An arginine-rich surface poses an awkward chemical problem: its long, flexible side chains offer both charge and nonpolar contact, but are costly to strip of water. The site on the Pseudomonas aeruginosa toxin Tse2 combined such arginines, mostly on loops, with scattered hydrophobic groups and polar strand residues. A 65-residue minibinder was varied against it. All structures and binding outcomes described here came from a structure prediction model, not from measurement.

Target sequence: MSYDYEKTSLTLYRAVFKANYDGDVGRYLHPDKELAEAAEVAPLLHPTFDSPNTPGVPARAPDIVAGRDGLYAPDTGGTSVFDRAGVLRRADGDFVIPDGTDIPPDLKVKQDSYNKRLQATHYTIMPAKPMYREVLMGQLDNFVRNAIRRQWEKARGL

Starting binder sequence: VRPSELTKDELRDALELLYQHFIPKSADKISEMLDRVEAGEDPDGVEIDQEDLDWAIASVRLARQ

A model of the two together, with the target as the first chain:
Amino acid sequence: MSYDYEKTSLTLYRAVFKANYDGDVGRYLHPDKELAEAAEVAPLLHPTFDSPNTPGVPARAPDIVAGRDGLYAPDTGGTSVFDRAGVLRRADGDFVIPDGTDIPPDLKVKQDSYNKRLQATHYTIMPAKPMYREVLMGQLDNFVRNAIRRQWEKARGL
Amino acid sequence: VRPSELTKDELRDALELLYQHFIPKSADKISEMLDRVEAGEDPDGVEIDQEDLDWAIASVRLARQ
Repeated sequence: MSYDYEKTSLTLYRAVFKANYDGDVGRYLHPDKELAEAAEVAPLLHPTFDSPNTPGVPARAPDIVAGRDGLYAPDTGGTSVFDRAGVLRRADGDFVIPDGTDIPPDLKVKQDSYNKRLQATHYTIMPAKPMYREVLMGQLDNFVRNAIRRQWEKARGL
Repeated sequence: VRPSELTKDELRDALELLYQHFIPKSADKISEMLDRVEAGEDPDGVEIDQEDLDWAIASVRLARQ
């Protein structure tokens, strides 16, 4: 089922691997008021856009692939999230996208599959329409900001 | 690499890595391999994109060094 909402209808969890980021992304596991008001955010929802180059490991495609026109379109990849926290045991924790979080208008959240072993449903955050990388990155950062704002709203009972 | 040559821990780590890097179809296949191993069945019968498996296992093994 393809899932394209103005707001999330459930809480989604993005596994965070601190080693993948510059700076202290651990604060995103438990956002505070300062973070809720920040203009700039860590790229927590970015897929890989370039193939990893790890010596001794075979090459593979990035998480999302642009077409020949340089545009990232629906169903060409995206960012993995789950409907349950703690699914990936090697993660340092999860960034939470609460139910009721505004979904940036050019993004969608698509339900993929249920994994019985993990007892979790996988979802993909992806472009809702073709867009250039910088636009997609900006929309994903907006989604992070919206999620943090929603966490703060819920903490205040709104 | 062949699924029957891998430990359950290697398979579980590969499953998580494939989900982390948006290869859920192959991650689902590794879940099936684990189901077979736990049932005493041959995991080599599970069809998977071999490049995905090879990549995931190489990555898991490098991380354990």

In the starting model, binder helix 1 placed E16 against target L88, R89 and R90, and Y19 among target F82, N115, L118 and H122. Helix 2 ran past target S113 and R117, while helix 3 met target V57 and R60. Each mutant was built on and compared with the template, meaning the best design so far.

Mutant 1 combined D to W at position 35 with A to F at position 58, and was disfavored by the calculation. In the template, binder D35 formed a salt bridge with target R117, and binder A58 rested on target V57. The mutant could not be placed reliably, so crowding by the larger rings was only a possible explanation. The starting design remained the template.

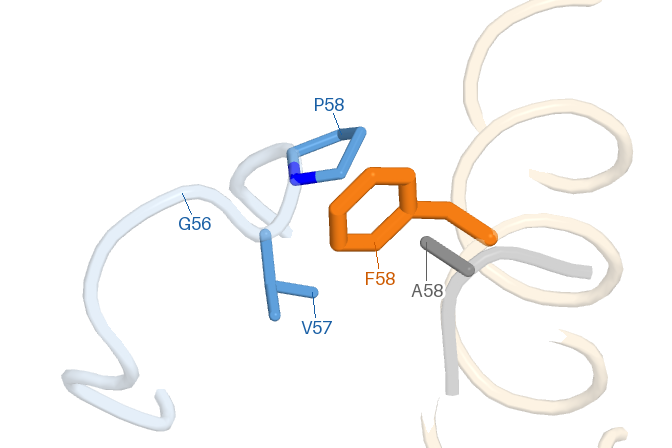
A to F at position 58 near target G56, V57 and P58, with the old side chain gray, the new one orange and target residues blue. Here and below, any dashes link polar atoms that lie close in one sampled model; the text follows the consensus of the predictions, so the two can differ.

Mutant 2 carried D to L at position 54 and W to E at position 55, with a strongly negative predicted effect. On helix 3, D54 had only grazed target P58, whereas W55 had lain against target V57 and R60. Losing the broad indole surface may have mattered, but no dependable binding geometry emerged to show it. Neither substitution was kept.

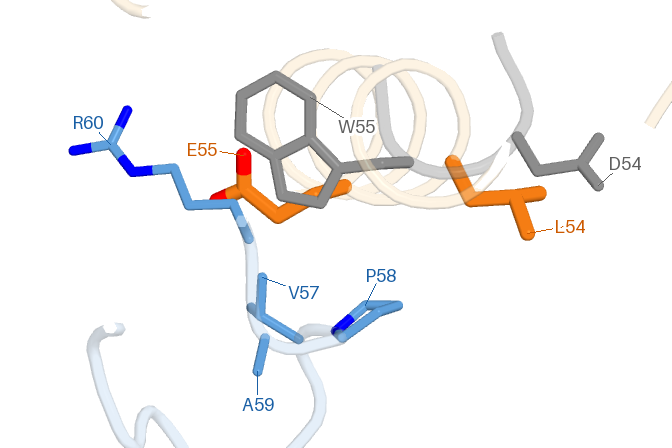
D to L at position 54 and W to E at position 55, with target V57, P58, A59 and R60.

With D to Q at position 9 and S to D at position 31, mutant 3 underperformed in silico and was dropped. Binder position 9 stayed at the fringe of target R89. On helix 2, D31 gained a hydrogen bond to target N115, but binder E16 lost its packing against target L88 and R89, suggesting a poor trade between the helices.

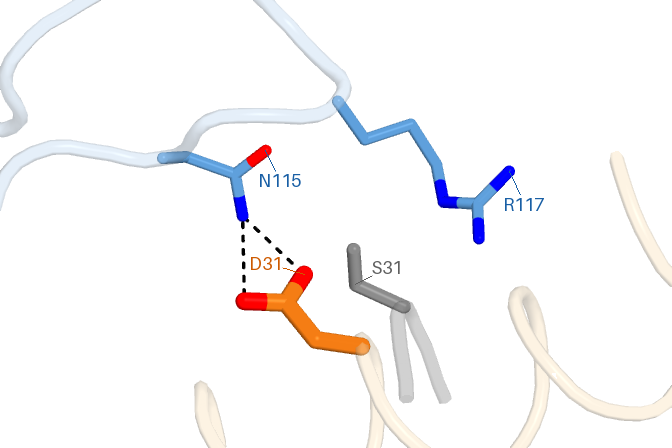
S to D at position 31, beside target N115 and R117.

Mutant 4, L to K at position 15 plus W to Y at position 55, was predicted to weaken binding greatly. Binder L15 had made a hydrophobic contact with target L118, a setting likely to suit a charged lysine poorly, and tyrosine offered less surface than tryptophan for target V57 and R60. The modelled complex was too uncertain to support either explanation, and the template stood.

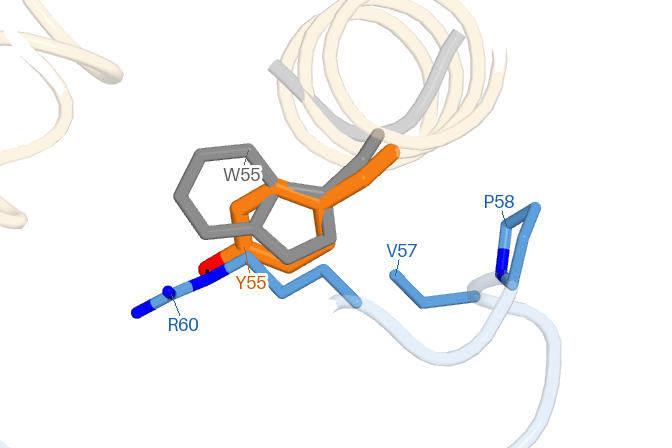
W to Y at position 55, with target V57, P58 and R60.

Mutant 5 introduced D to E at position 13 and D to Q at position 28, and outperformed the template in silico by a wide margin. Binder Q28 kept the hydrogen bond to target S113, added one to the backbone of target Y114 and lay against target N115. A longer, neutral amide that can donate as well as accept hydrogen bonds plausibly suited this strand. Binder position 13 gave up its salt bridges to target R89 and R90, while binder L17 gained contact with that same R90. The credit could not be divided, and both substitutions entered the template.

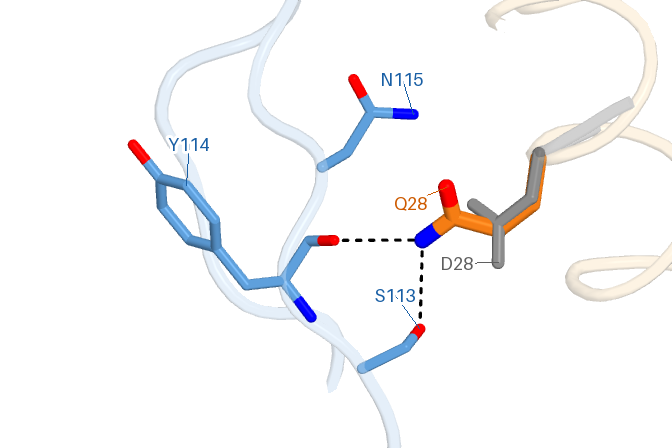
D to Q at position 28, alongside target S113, Y114 and N115.

For mutant 6, Q to I at position 20, the predicted effect was negative. The isoleucine on helix 1 retained contact with target F17 and reached target L88, but binder L17, Y19 and F22 lost contact with target R90, L88 and S80, respectively. The branched side chain may have unsettled its neighbors, and glutamine was retained.

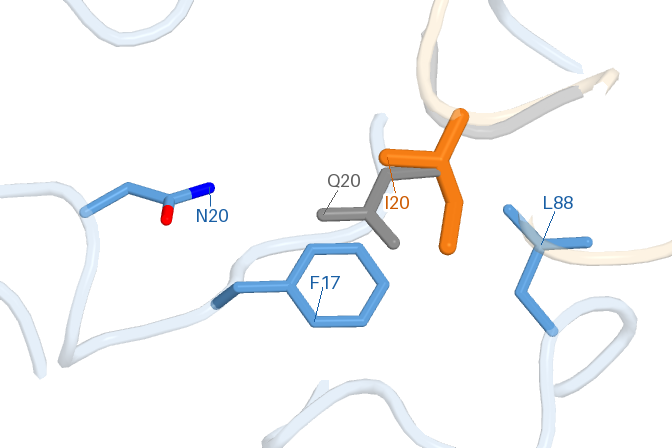
Q to I at position 20, near target F17, N20 and L88.

Mutant 7 paired R to E at position 12 with F to G at position 22 and was favored by the calculation. The charge reversal removed a likely repulsion from target R89. Glycine gave up the ring's extensive contacts, including those with target D63, G78, H122 and T124, and binder H21 now hydrogen-bonded to that aspartate. Binder E16 also gained a salt bridge to target R90. Better electrostatics, the uncovering of a polar patch, or both could have accounted for the gain. This became the template.

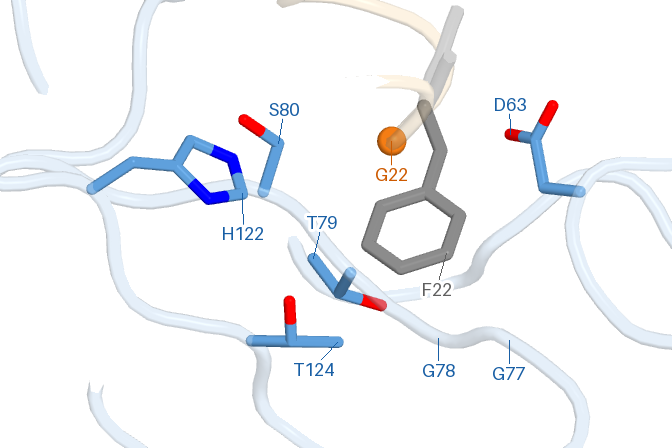
F to G at position 22, among target D63, G78, S80, H122 and T124.

In mutant 8, S to E at position 31 was strongly disfavored by the calculation. The glutamate hydrogen-bonded to target N115 and the backbone of target K116 and R117, yet binder E16 lost its salt bridge and backbone hydrogen bond to target R90. As with aspartate here, an acidic side chain seemed to win local contacts at the expense of helix 1. Serine stayed.

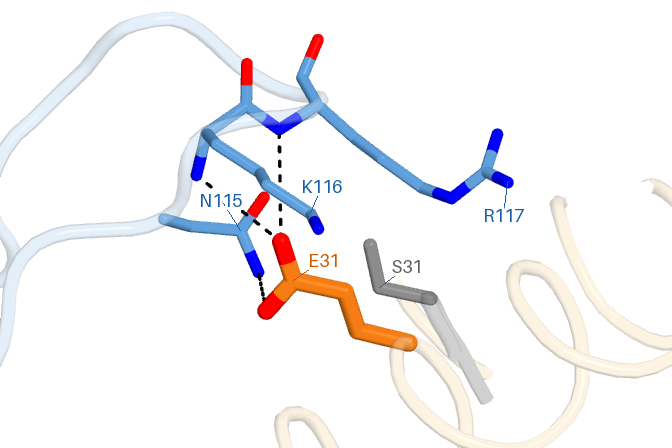
S to E at position 31, with target N115, K116 and R117.

Mutant 9 contained H to Y at position 21 and E to A at position 38, and underperformed badly in silico. Tyrosine leaned on target R60 without reproducing the histidine's hydrogen bond to target D63, and alanine abandoned the salt bridge to target R117. Binder E16 also lost its salt bridge to target R90. Either substitution could have been responsible, and both were discarded.

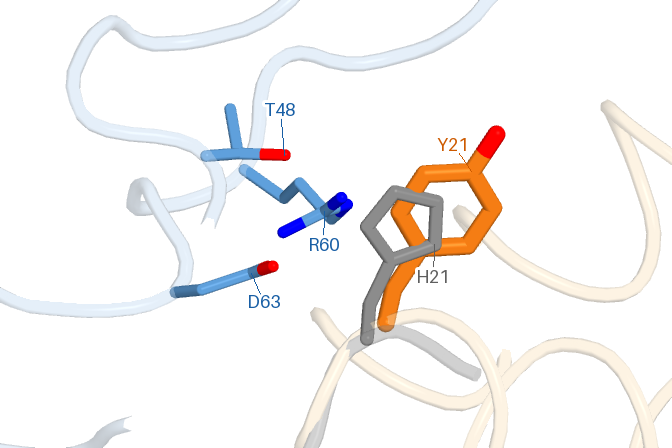
H to Y at position 21, near target T48, R60 and D63.

Mutant 10, K to R at position 8 with S to A at position 59, left predicted binding essentially unchanged. The arginine brought positive charge near target R117 without an evident net penalty, and binder position 59 still only brushed target V57. Both positions appeared peripheral, and the template was kept.

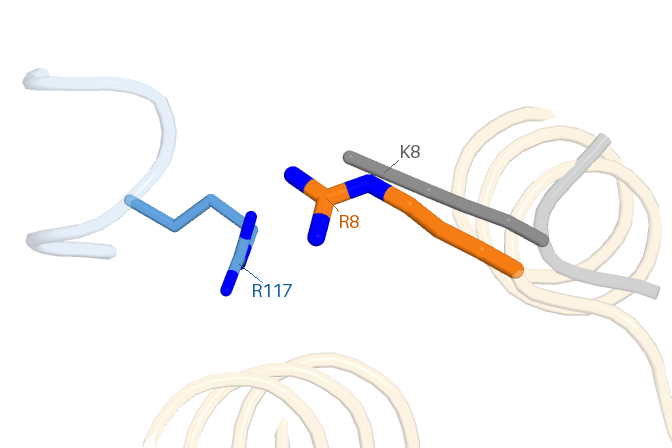
K to R at position 8, beside target R117.

G to F at position 22 and E to L at position 41 gave mutant 11, which was predicted to weaken binding and was set aside. The restored ring again covered target D63 and its surroundings, and binder H21 lost its hydrogen bond there. Binder position 41 made no lasting target contact in either form, which pointed toward phenylalanine as the liability without proving it.

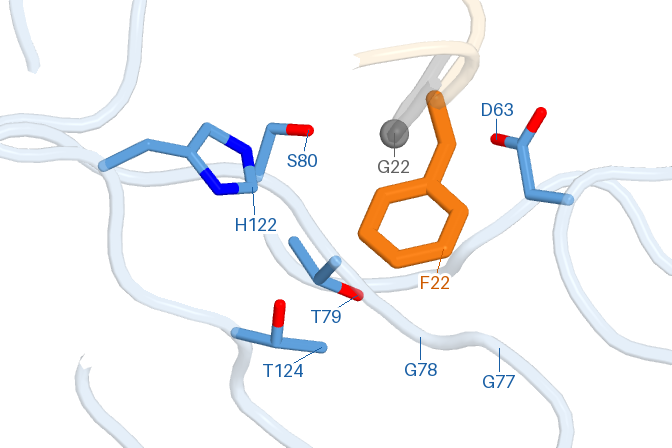
G to F at position 22, among target D63, G78, S80, H122 and T124.

Mutant 12 changed G to N at position 22, and the predicted effect was positive. Where glycine had scarcely reached target S80, asparagine settled against target G78 and S80 and hydrogen-bonded to target H122, T124 and the G78 backbone. A compact amide in this binder loop apparently satisfied polar groups that phenylalanine merely covered and glycine left unused. N22 joined the template.

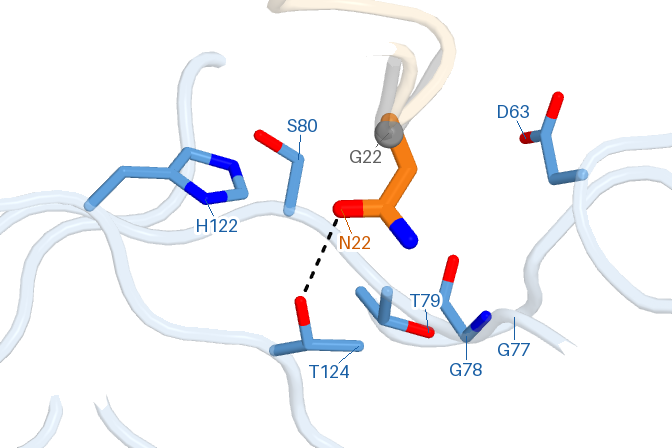
G to N at position 22, among target D63, G78, S80, H122 and T124.

Mutant 13 made the substitutions S to T at position 31 and E to D at position 38, and was neutral in the calculation. Threonine preserved the hydrogen bond that serine now made to target N115, and the shorter acid still paired with target R117. Conserved chemistry probably explained the tie, and neither was adopted.

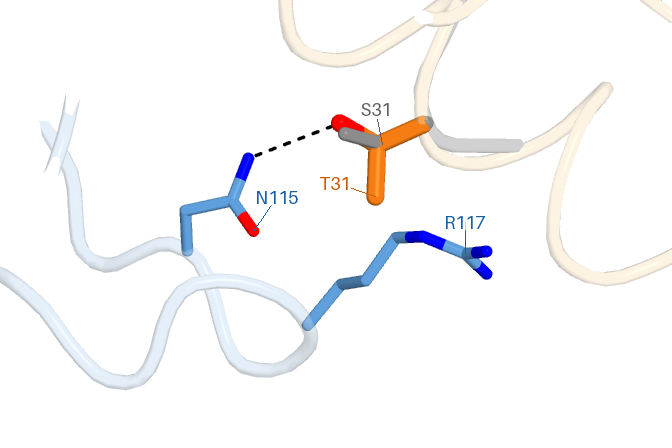
S to T at position 31, with target N115 and R117.

E to F at position 38, in mutant 14, had no appreciable predicted effect. A salt bridge to target R117 gave way to packing against the same residue. Arginine can associate with aromatic rings as well as carboxylates, so one interaction may have replaced the other. The template kept its glutamate.

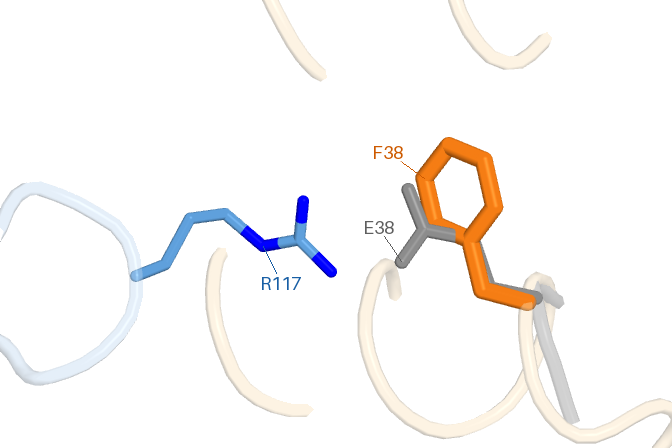
E to F at position 38, beside target R117.

Mutant 15 combined L to I at position 34 with D to Q at position 35 and roughly matched the template in silico. Isoleucine maintained contact with target R117, while glutamine lost the salt bridge to it. New salt bridges from binder D9 to target R90 and binder E12 to target R117 may have compensated. The template was unchanged.

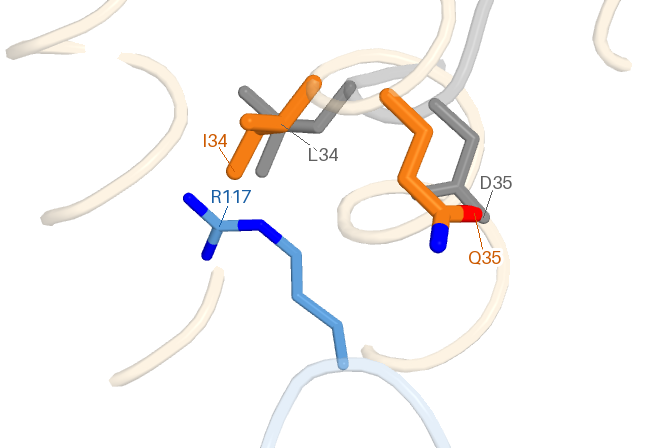
L to I at position 34 and D to Q at position 35, with target R117.

For mutant 16, L to W at position 17 and W to D at position 55, the calculation showed no real preference, and neither was carried forward. Binder position 55 largely withdrew from target R60, but the new tryptophan on helix 1 lay against that arginine. One indole may have stood in for the other, and W55 was evidently dispensable in this combination.

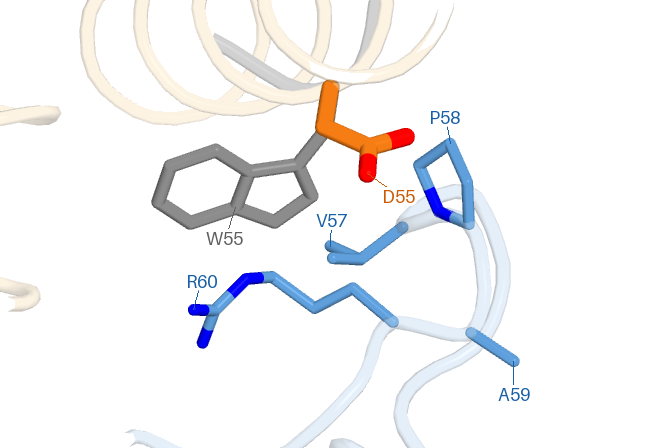
W to D at position 55, with target V57, P58, A59 and R60.

Mutant 17, E to Q at position 13 and E to L at position 16, was predicted neither to strengthen nor to weaken binding. Binder position 13 loosened from target R90, and position 16 lost its salt bridges and backbone hydrogen bonds to target R89 and R90. Leucine instead nestled against target L88 and L118, so hydrophobic contact may have offset the polar losses. Both glutamates stayed in the template.

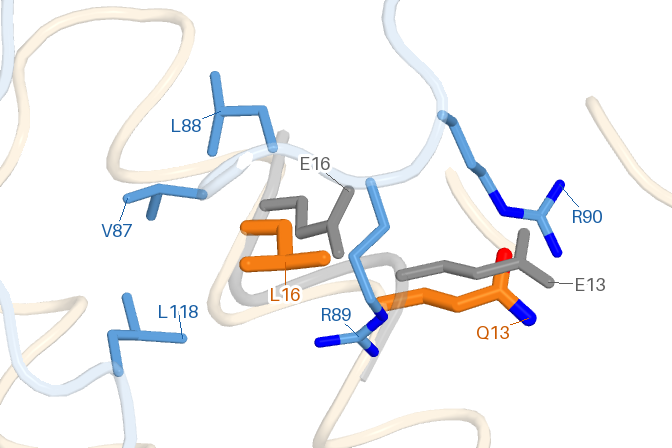
E to Q at position 13 and E to L at position 16, near target L88, R89, R90 and L118.

With E to Q at position 16 and H to Y at position 21, mutant 18 was disfavored by the calculation and was not retained. Glutamine hydrogen-bonded to the backbone of target V87 and R89 but could form no salt bridges. Tyrosine stayed against target R60 while losing the histidine's hydrogen bonds to target R60 and D63. This echoed the earlier tyrosine at position 21, although neither mutant isolated it.

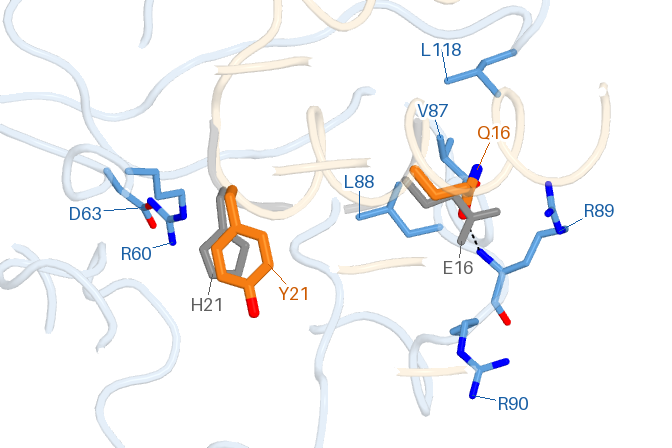
E to Q at position 16 and H to Y at position 21, with target R60, D63, V87, R89 and R90.

Mutant 19 changed D to Y at position 54, with a negligible predicted effect. Either side chain only skimmed target P58, suggesting a position at the edge of the interface. Contacts gained elsewhere, including binder L15 with target L118, brought no clear benefit, and the template stood.

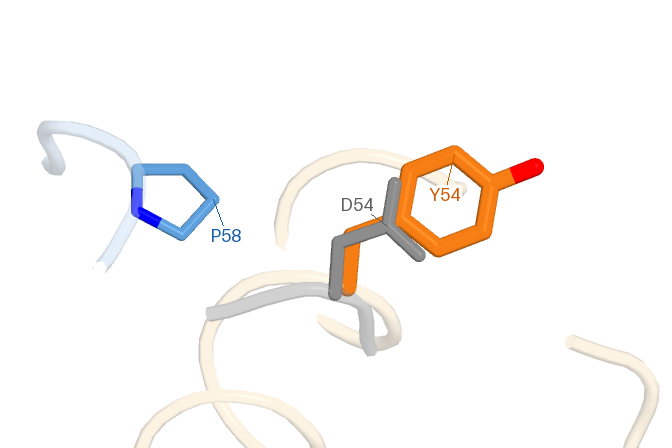
D to Y at position 54, beside target P58.

The best design overall was mutant 12, which far outperformed the start in silico and had a confidently predicted interface. It carried R to E at position 12, D to E at position 13, F to N at position 22 by way of glycine, and D to Q at position 28.

Final binder sequence: VRPSELTKDELEEALELLYQHNIPKSAQKISEMLDRVEAGEDPDGVEIDQEDLDWAIASVRLARQ

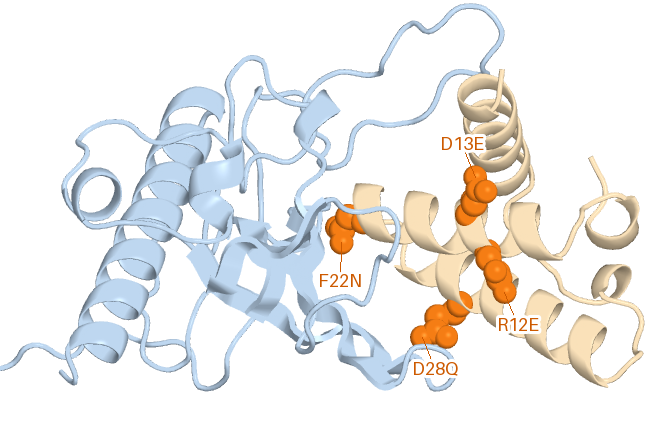
The final complex, with the target pale blue, the binder pale orange and side chains that differ from the start as orange spheres.

The predictions favored a binder that met this target's polar groups with well-sized hydrogen-bonding partners. The clearest case was asparagine at position 22, facing target G78, H122 and T124. Paired substitutions also supported glutamine at position 28 along target Y114 and N115, histidine at position 21 by target R60 and D63, and glutamate over arginine at position 12 near target R89. Binder Y19 was central to the modelled interface but was never varied.

Other contacts allowed alternatives. Position 16 appeared to accept either glutamate for target R89 and R90 or leucine for the nearby target leucines. Position 31 suited a small hydroxyl side chain, position 38 an acid or an aromatic ring against target R117, and every tolerated design kept a tryptophan, at position 55 or 17, for target R60. The calculation disfavored glutamate at position 31 and isoleucine at position 20 and, less certainly, aspartate at 31, tyrosine at 21 and phenylalanine at 22. Several of these added local contacts while others were lost along helix 1, so the predictions favored side chains that fitted without disturbing the rest of the interface.